The target is a DNA-binding protein of the MmcQ/YjbR family, from Actinomycetota.

Target sequence: MATGEDLRKLALSLPEASERETWGSATFRVRDKIFVMMSADGTGASVKATKDEQSALIAEDPETFTYPAYVGQHGWIGVDVERIGTDHLRELVTEAWRMTAPKRVVRAFDAE

Starting minibinder: QNALRENSHFFFPEFFYKVRAALRRAQAGGSDAEFEEEIRRVVQELSDELGLSERSMYRIVYPVLRQ

This is the structural model for those sequences.
Amino acid sequence: MATGEDLRKLALSLPEASERETWGSATFRVRDKIFVMMSADGTGASVKATKDEQSALIAEDPETFTYPAYVGQHGWIGVDVERIGTDHLRELVTEAWRMTAPKRVVRAFDAE
Amino acid sequence: QNALRENSHFFFPEFFYKVRAALRRAQAGGSDAEFEEEIRRVVQELSDELGLSERSMYRIVYPVLRQ
Repeated sequence: MATGEDLRKLALSLPEASERETWGSATFRVRDKIFVMMSADGTGASVKATKDEQSALIAEDPETFTYPAYVGQHGWIGVDVERIGTDHLRELVTEAWRMTAPKRVVRAFDAE
Repeated sequence: QNALRENSHFFFPEFFYKVRAALRRAQAGGSDAEFEEEIRRVVQELSDELGLSERSMYRIVYPVLRQ
């Protein structure tokens, strides 16, 4: 079981990641582009992904993964933070960052 | 007792509800022109931060304001 603090630590561990509160929700950004948003109580998140990953995750575990309102059509995935495992959360958050960060930064990270 | 968590997509509705409340306060406090300018400002900012086109962002914001 993951927590909002686990999510925060994972997101901020990534190169150039920062946290900013936007409209009452914590947002995690690289170069001011959001890759994760977290609910105020840390129990839910929206994570940038692809439409294919969104469909696969919801089909495999609809209690953990949902189609988020408004931005779901743009490939974001809703996550029940209290249901997801920490390793799976790390994978999703890292991929969201990878989709958002400058390619040069991503290549340096992946070369480690 | 945790029915809201079982509908995890409500996270984004809460976010846009707060955006709607802020825009409606601007609407109540100014002219129609000032309100439309505030909508444009919010759309531009969020589209940049979320990586969506302004067109896509308007398609999200206007229905939120009407609901």

All structures and binding outcomes here were computed, and none comes from an experiment.

## Candidate 1: S8G and F16R

In the starting binder, our first parent sequence, S8G replaced a loop serine that grazed target Thr66, and F16R replaced a helix 1 ring resting on target Tyr70. The pair was predicted to weaken binding and was dropped. No reliable binding mode emerged, perhaps because an aromatic contact was lost, although a more flexible loop could also have contributed.

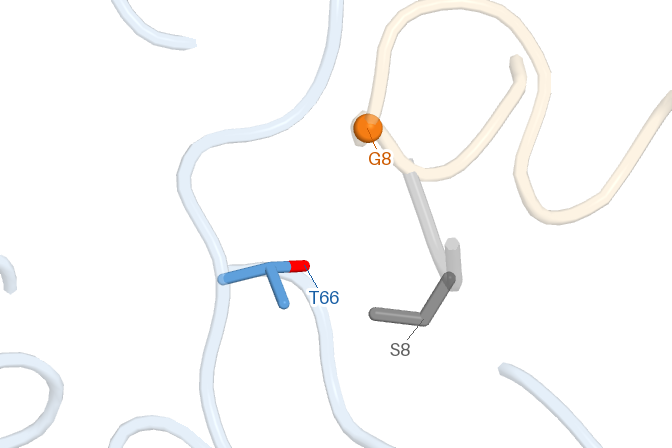
S8G near target Thr66, with the variant laid onto the earlier pose; the old side chain is gray, the new orange and target residues blue. In every panel, a dashed line is a polar contact in that particular model; a bond that most other predictions lack is treated as absent in the text.

## Candidate 2: K18R and L50M

K18R changed a helix 1 lysine lying against target Trp23, and L50M a helix 2 leucine touching target Met37 and Trp76. Predicted binding was essentially unchanged, so the parent sequence stayed. The binder sat differently, with its Arg18 near the like charges of target Arg20 and Arg29. Its Met50 still reached target Trp76, suggesting that another hydrophobic residue can serve there.

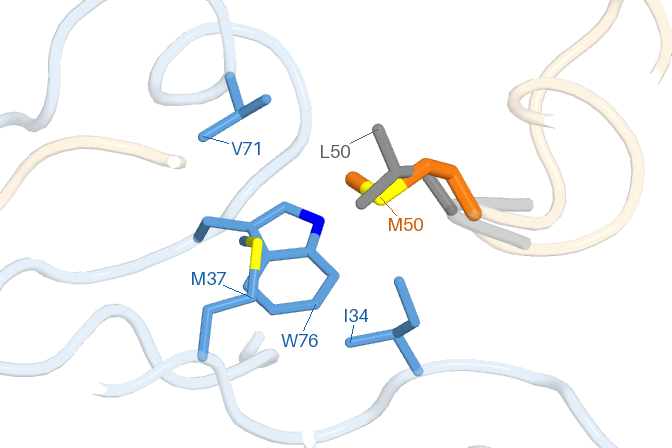
L50M with target Ile34, Met37, Val71 and Trp76.

## Candidate 3: S8T and E49K

S8T altered the serine beside target Thr66. E49K reversed a helix 2 charge that had formed salt bridges with target Arg20 and Arg29. The candidate came out behind in the prediction and could not be placed with confidence. A lysine facing two arginines would plausibly be repelled, though its effect was not separated from that of S8T.

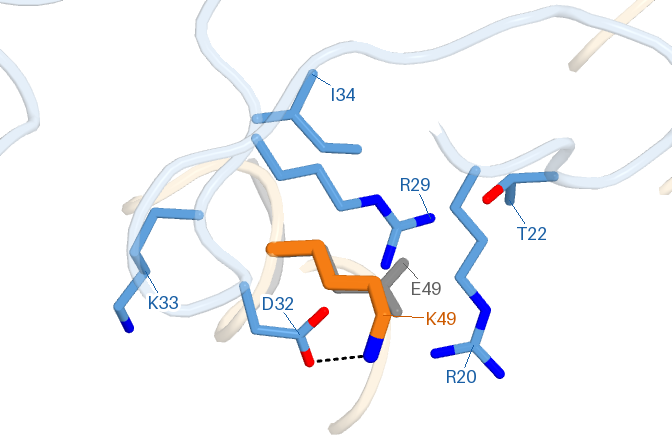
E49K with target Arg20, Arg29, Asp32 and Ile34.

## Candidate 4: F12Q and P13W

In helix 1, F12Q removed a ring contacting target Met37, Ser46 and Val71, while P13W replaced a proline against target Ala69 and Tyr70. Expected affinity hardly moved, and neither replacement was kept. Binder Gln12 hydrogen-bonded to target Thr66 and touched Pro68 and Gly78, while the tryptophan retained the proline's partners. The new contacts may have offset those lost.

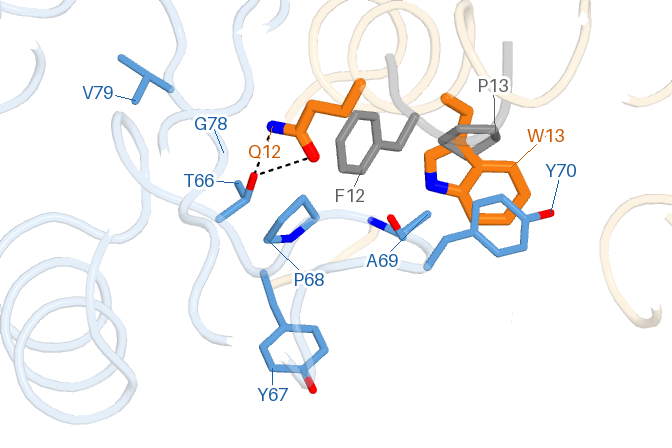
F12Q and P13W with target Thr66, Pro68, Ala69, Tyr70 and Gly78.

## Candidate 5: K18N and E45Q

K18N shortened the lysine on target Trp23, and E45Q neutralized a helix 2 glutamate with no steady partner. The modelled interface improved, and this became the parent sequence.

Binder Asn18 lay against target Trp23 and hydrogen-bonded to its backbone, whereas Gln45 only brushed target Thr22 and Trp23. As the pose shifted, binder Phe15 gained packing and a backbone hydrogen bond with target Ser25. Binder Phe11 left target Ser39, and binder Pro13 left target Ala69 and Tyr70. The asparagine's hydrogen bond is an attractive explanation, but neither replacement was tested alone.

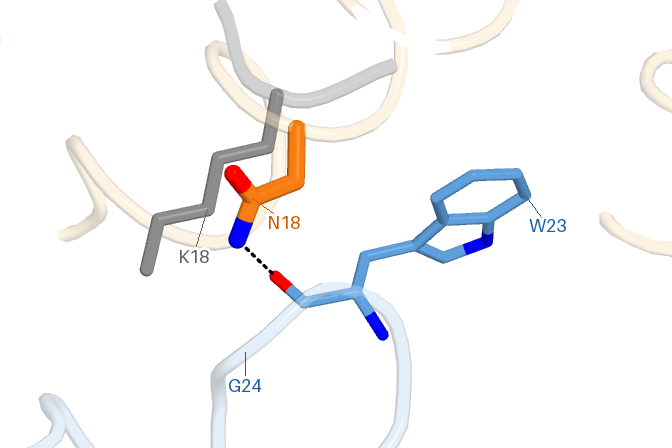
K18N with target Trp23 and Gly24.

## Candidate 6: F12M and V19W

F12M replaced the ring now resting on target Ser46, and V19W enlarged a helix 1 valine touching target Trp23. This was a poorer predicted binder. The methionine contacted target Met37 instead, and the tryptophan found no partner beyond Trp23. Trading a rigid ring for a flexible chain, or adding unneeded bulk, may have spoiled the fit.

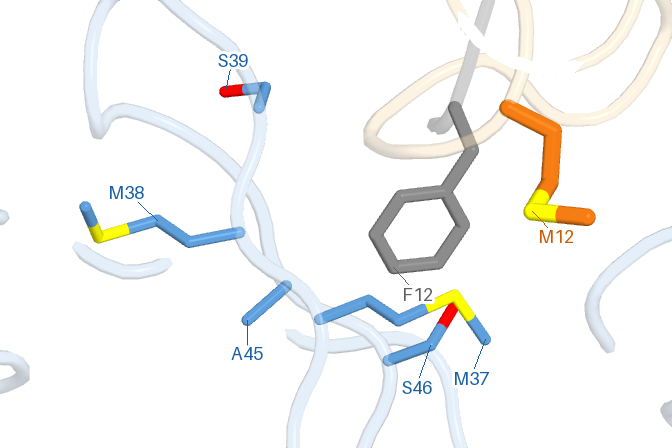
F12M with target Met37, Met38 and Ser46.

## Candidate 7: F15A and L50R

F15A removed a helix 1 ring spanning target Thr22, Trp23, Ser25, Thr27 and Met37. L50R put a charge where leucine had met target Ile34 and Trp76. Together they were expected to reduce affinity sharply. No convincing complex formed in the model, probably because two hydrophobic anchors were lost at once.

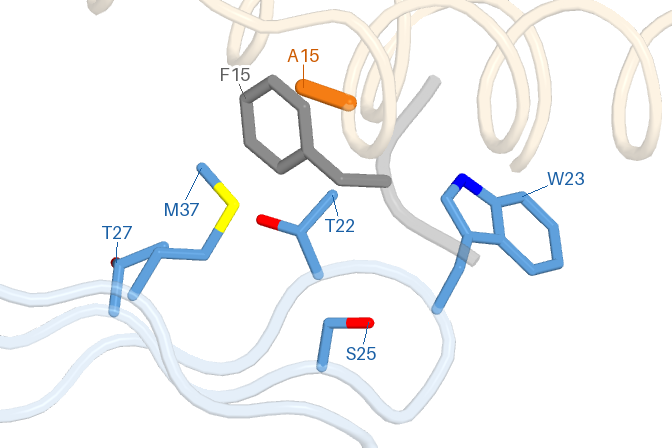
F15A with target Thr22, Trp23, Ser25, Thr27 and Met37.

## Candidate 8: Q1H and D48E

Q1H changed the binder's first residue, which had no lasting contact. D48E lengthened a helix 2 aspartate near target Asp32 that made a salt bridge and a backbone hydrogen bond with target Lys33. The prediction was about level, and the parent sequence stood. In a shifted pose, the histidine remained free and the glutamate kept only the hydrogen bond. Losing both an attraction and a repulsion may have evened out.

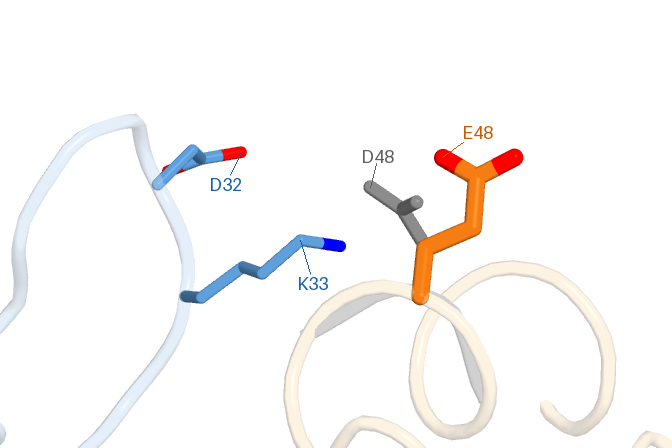
D48E with target Asp32 and Lys33.

## Candidate 9: L4F and F15A

L4F replaced a loop leucine without a steady partner, and F15A again removed the ring between target Trp23 and Met37. The modelled interface deteriorated. The binder shifted, its Phe4 reaching target Thr66, Val79 and Asp80 and its Leu50 reaching target Met37. However, its Ala15 touched only target Trp23, from which binder Asn18 and Val19 came away. Both candidates carrying F15A had now lost ground, suggesting that the ring seats helix 1.

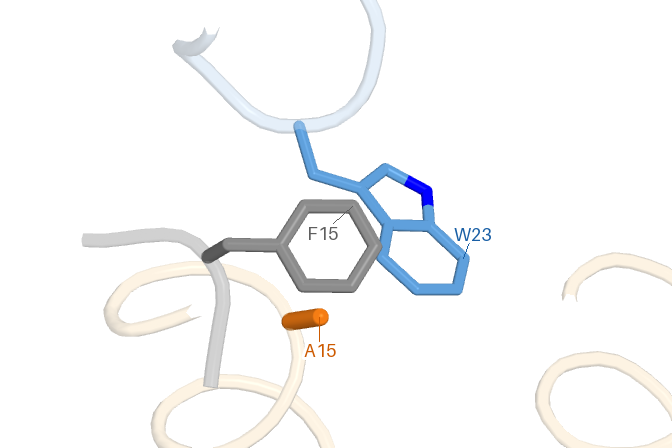
F15A beside target Trp23, with the old binder laid onto the new pose.

## Candidate 10: F11V and L52I

F11V shrank a helix 1 residue lying on target Thr66 and Gly78, and L52I reshaped a loop leucine against target His74. The pair was predicted to strengthen binding greatly and was carried forward into the parent sequence.

Binder Val11 settled against target Met37, Met38, Ser39 and Ala45, while the isoleucine touched target Val71 as well as His74. The pose shifted, returning binder Pro13 to target Ala69 and parting binder Phe15 from target Ser25. The two beta-branched side chains probably fitted these surfaces more snugly, though their shares of the gain are unknown.

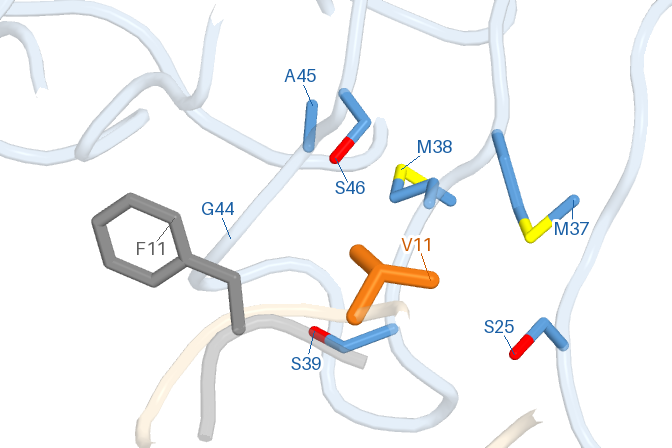
F11V with target Met37, Met38, Ser39 and Ala45.

## Candidate 11: N18F and E49Q

N18F replaced the asparagine bonded to the backbone of target Trp23, and E49Q neutralized the glutamate paired with target Arg20 and Arg29. This candidate fell behind in the prediction. The phenylalanine touched target Trp23 and Gly24 without the hydrogen bond. The glutamine kept a backbone hydrogen bond to target Ile34 but made no salt bridges, and binder Leu50 slipped off that isoleucine. Any of these losses could have mattered.

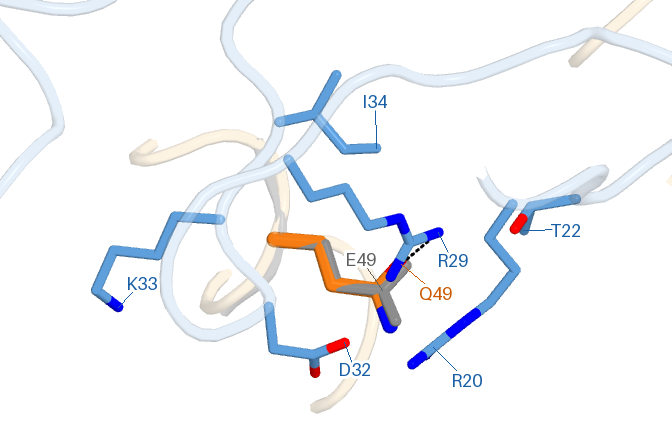
E49Q with target Arg20, Arg29 and Ile34.

## Candidate 12: R20Y and V42I

R20Y replaced a helix 1 arginine with no consistent contact, and V42I enlarged a helix 2 valine just within reach of target Trp23. The replacements were expected to reduce affinity. The tyrosine skimmed target Tyr70 and the isoleucine leaned on target Trp23, while binder Val64 in helix 3 lost its contact with Tyr70. That loss may have outweighed the added packing.

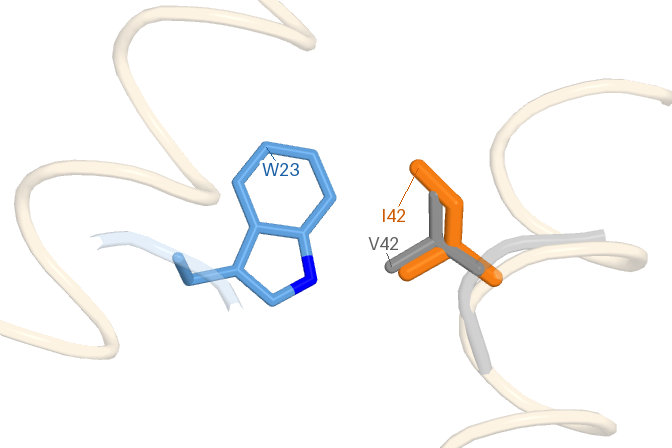
V42I with target Trp23.

## Candidate 13: F10L and L46E

F10L replaced a loop ring lying across target Thr66, Val79 and Asp80. L46E put a charge on a helix 2 position that lightly touched target Trp23. The result was a far poorer predicted binder, with no dependable pose. Leucine may have covered the ring's patch poorly, or glutamate may have disturbed the binder's own helical packing.

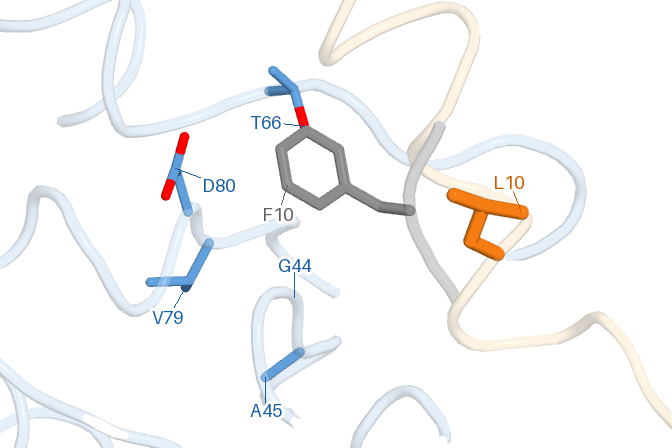
F10L with target Thr66, Val79 and Asp80.

## Candidate 14: V11Q and N18H

V11Q put a polar side chain where valine had met target Met37, Met38, Ser39 and Ala45, and N18H replaced the asparagine bonded to target Trp23. The modelled interface deteriorated badly. The glutamine hydrogen-bonded to target Thr66 and Ala69 instead, and the histidine touched target Trp23 and Gly24 with no hydrogen bond. In the shifted pose, binder Phe12 left target Met37, Ser46 and Val71 for Tyr70. The new polar contacts apparently could not make up for the lost packing and hydrogen bond.

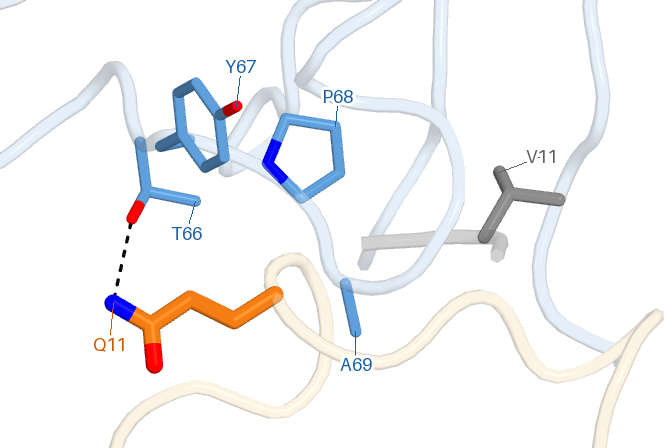
V11Q near target Thr66 and Ala69, with the old binder laid onto the new pose.

## Candidate 15: E6M and E49N

E6M changed a loop glutamate that grazed target Thr66, and E49N removed the charge facing target Arg20 and Arg29. Predicted affinity stayed about the same, and the parent sequence was retained. The methionine found no steady partner. The asparagine lost the salt bridges but kept the packing and backbone hydrogen bond with target Ile34, and added a bond to the backbone of target Asp32. The salt bridges therefore seem replaceable, which hints that N18F mattered in candidate 11.

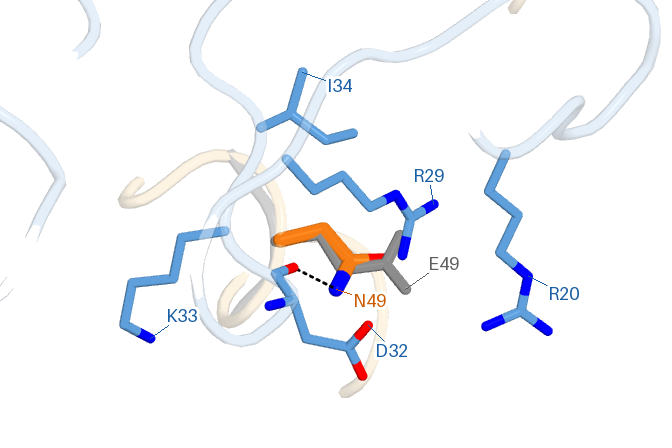
E49N with target Arg20, Arg29, Asp32 and Ile34.

## Candidate 16: N7T and A22L

N7T altered a loop residue with no stable contact, and A22L enlarged a helix 1 alanine at the edge of target Trp23. The pair was predicted to weaken binding. The threonine stayed free and the leucine rested on Trp23, so the contacts do not explain the loss.

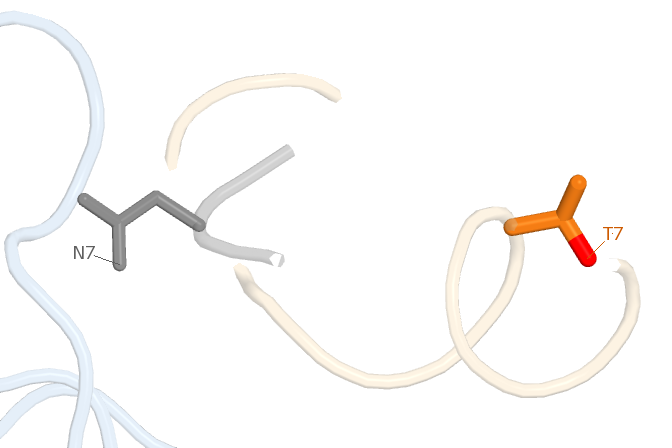
N7T, with the old binder laid onto the new pose and no target residue near enough to draw.

## Candidate 17: F16W and N18W

F16W enlarged the ring on target Tyr70, and N18W replaced the asparagine bonded to target Trp23. The candidate came out far behind in the prediction. Binder Trp16 added target Val71, while binder Trp18 touched target Trp23 without the hydrogen bond. Binder Glu14 gained a bond to the backbone of target Ala40, but binder Pro13 and Phe15 lost target Ala69 and Thr22, respectively. Two bulky indoles may have kept helix 1 from seating closely.

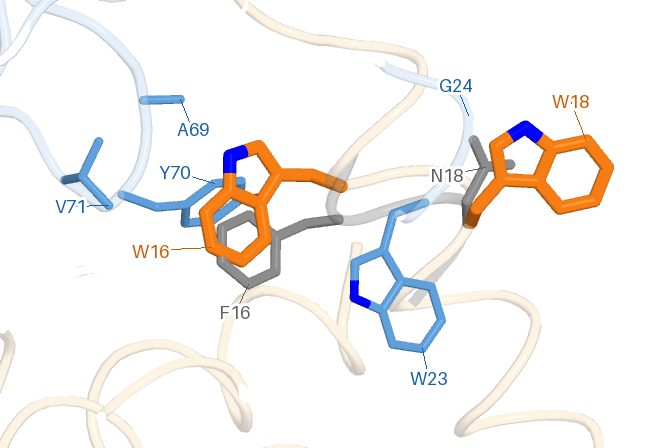
F16W and N18W with target Trp23, Tyr70 and Val71.

## Candidate 18: P13G and G51E

P13G removed the proline touching target Ala69, and G51E added a side chain at an unengaged loop position after helix 2. The replacements were expected to enhance affinity, and both were kept. The glycine only brushed target Ala69 and Tyr70, while the glutamate lay against target Lys33 and formed a salt bridge with target Lys48. An acid beside two lysines is a plausible source of the gain, although P13G may also have helped.

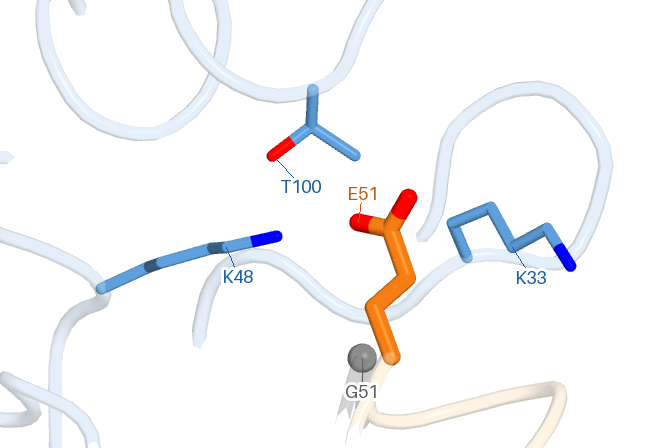
G51E with target Lys33, Lys48 and Thr100.

## The resulting design

Candidate 18 was the best overall, carrying F11V, P13G, K18N, E45Q, G51E and L52I. It was a far better predicted binder than the starting design, and its interface was modelled with confidence.

Final sequence: QNALRENSHFVFGEFFYNVRAALRRAQAGGSDAEFEEEIRRVVQQLSDELEISERSMYRIVYPVLRQ

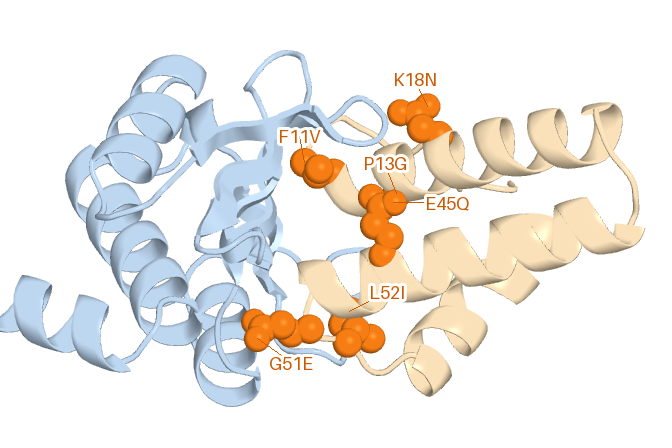
The final complex, with the target pale blue, the binder pale orange and side chains that differ from the start as orange spheres.

## What this target wants from a binder

The predictions favor hydrophobic side chains sized to fit the surface around target Met37. On helix 1, that means a compact valine at binder position 11 and phenylalanines at 15 and 16, which reach target Trp23 and Tyr70, respectively. Binder Phe12 joins this patch, though glutamine was tolerated there alongside P13W. Flanking contacts come from binder Phe10 on target Thr66, leucine or possibly methionine at 50 on target Trp76, and isoleucine at 52 on target Val71 and His74.

Among polar contacts, they favor asparagine at binder position 18, bonded to the backbone of target Trp23, and an acid at 51 near target Lys33 and Lys48. Position 49 pairs with the backbone of target Ile34 and accepted either glutamate or asparagine.

They disfavor positive charge at binder positions 16, 49 and 50, an acid at 46, glutamine at 11, alanine at 15, aromatic rings at 18, and extra bulk around target Trp23. Because the replacements came in pairs, each of these single-position preferences remains an inference.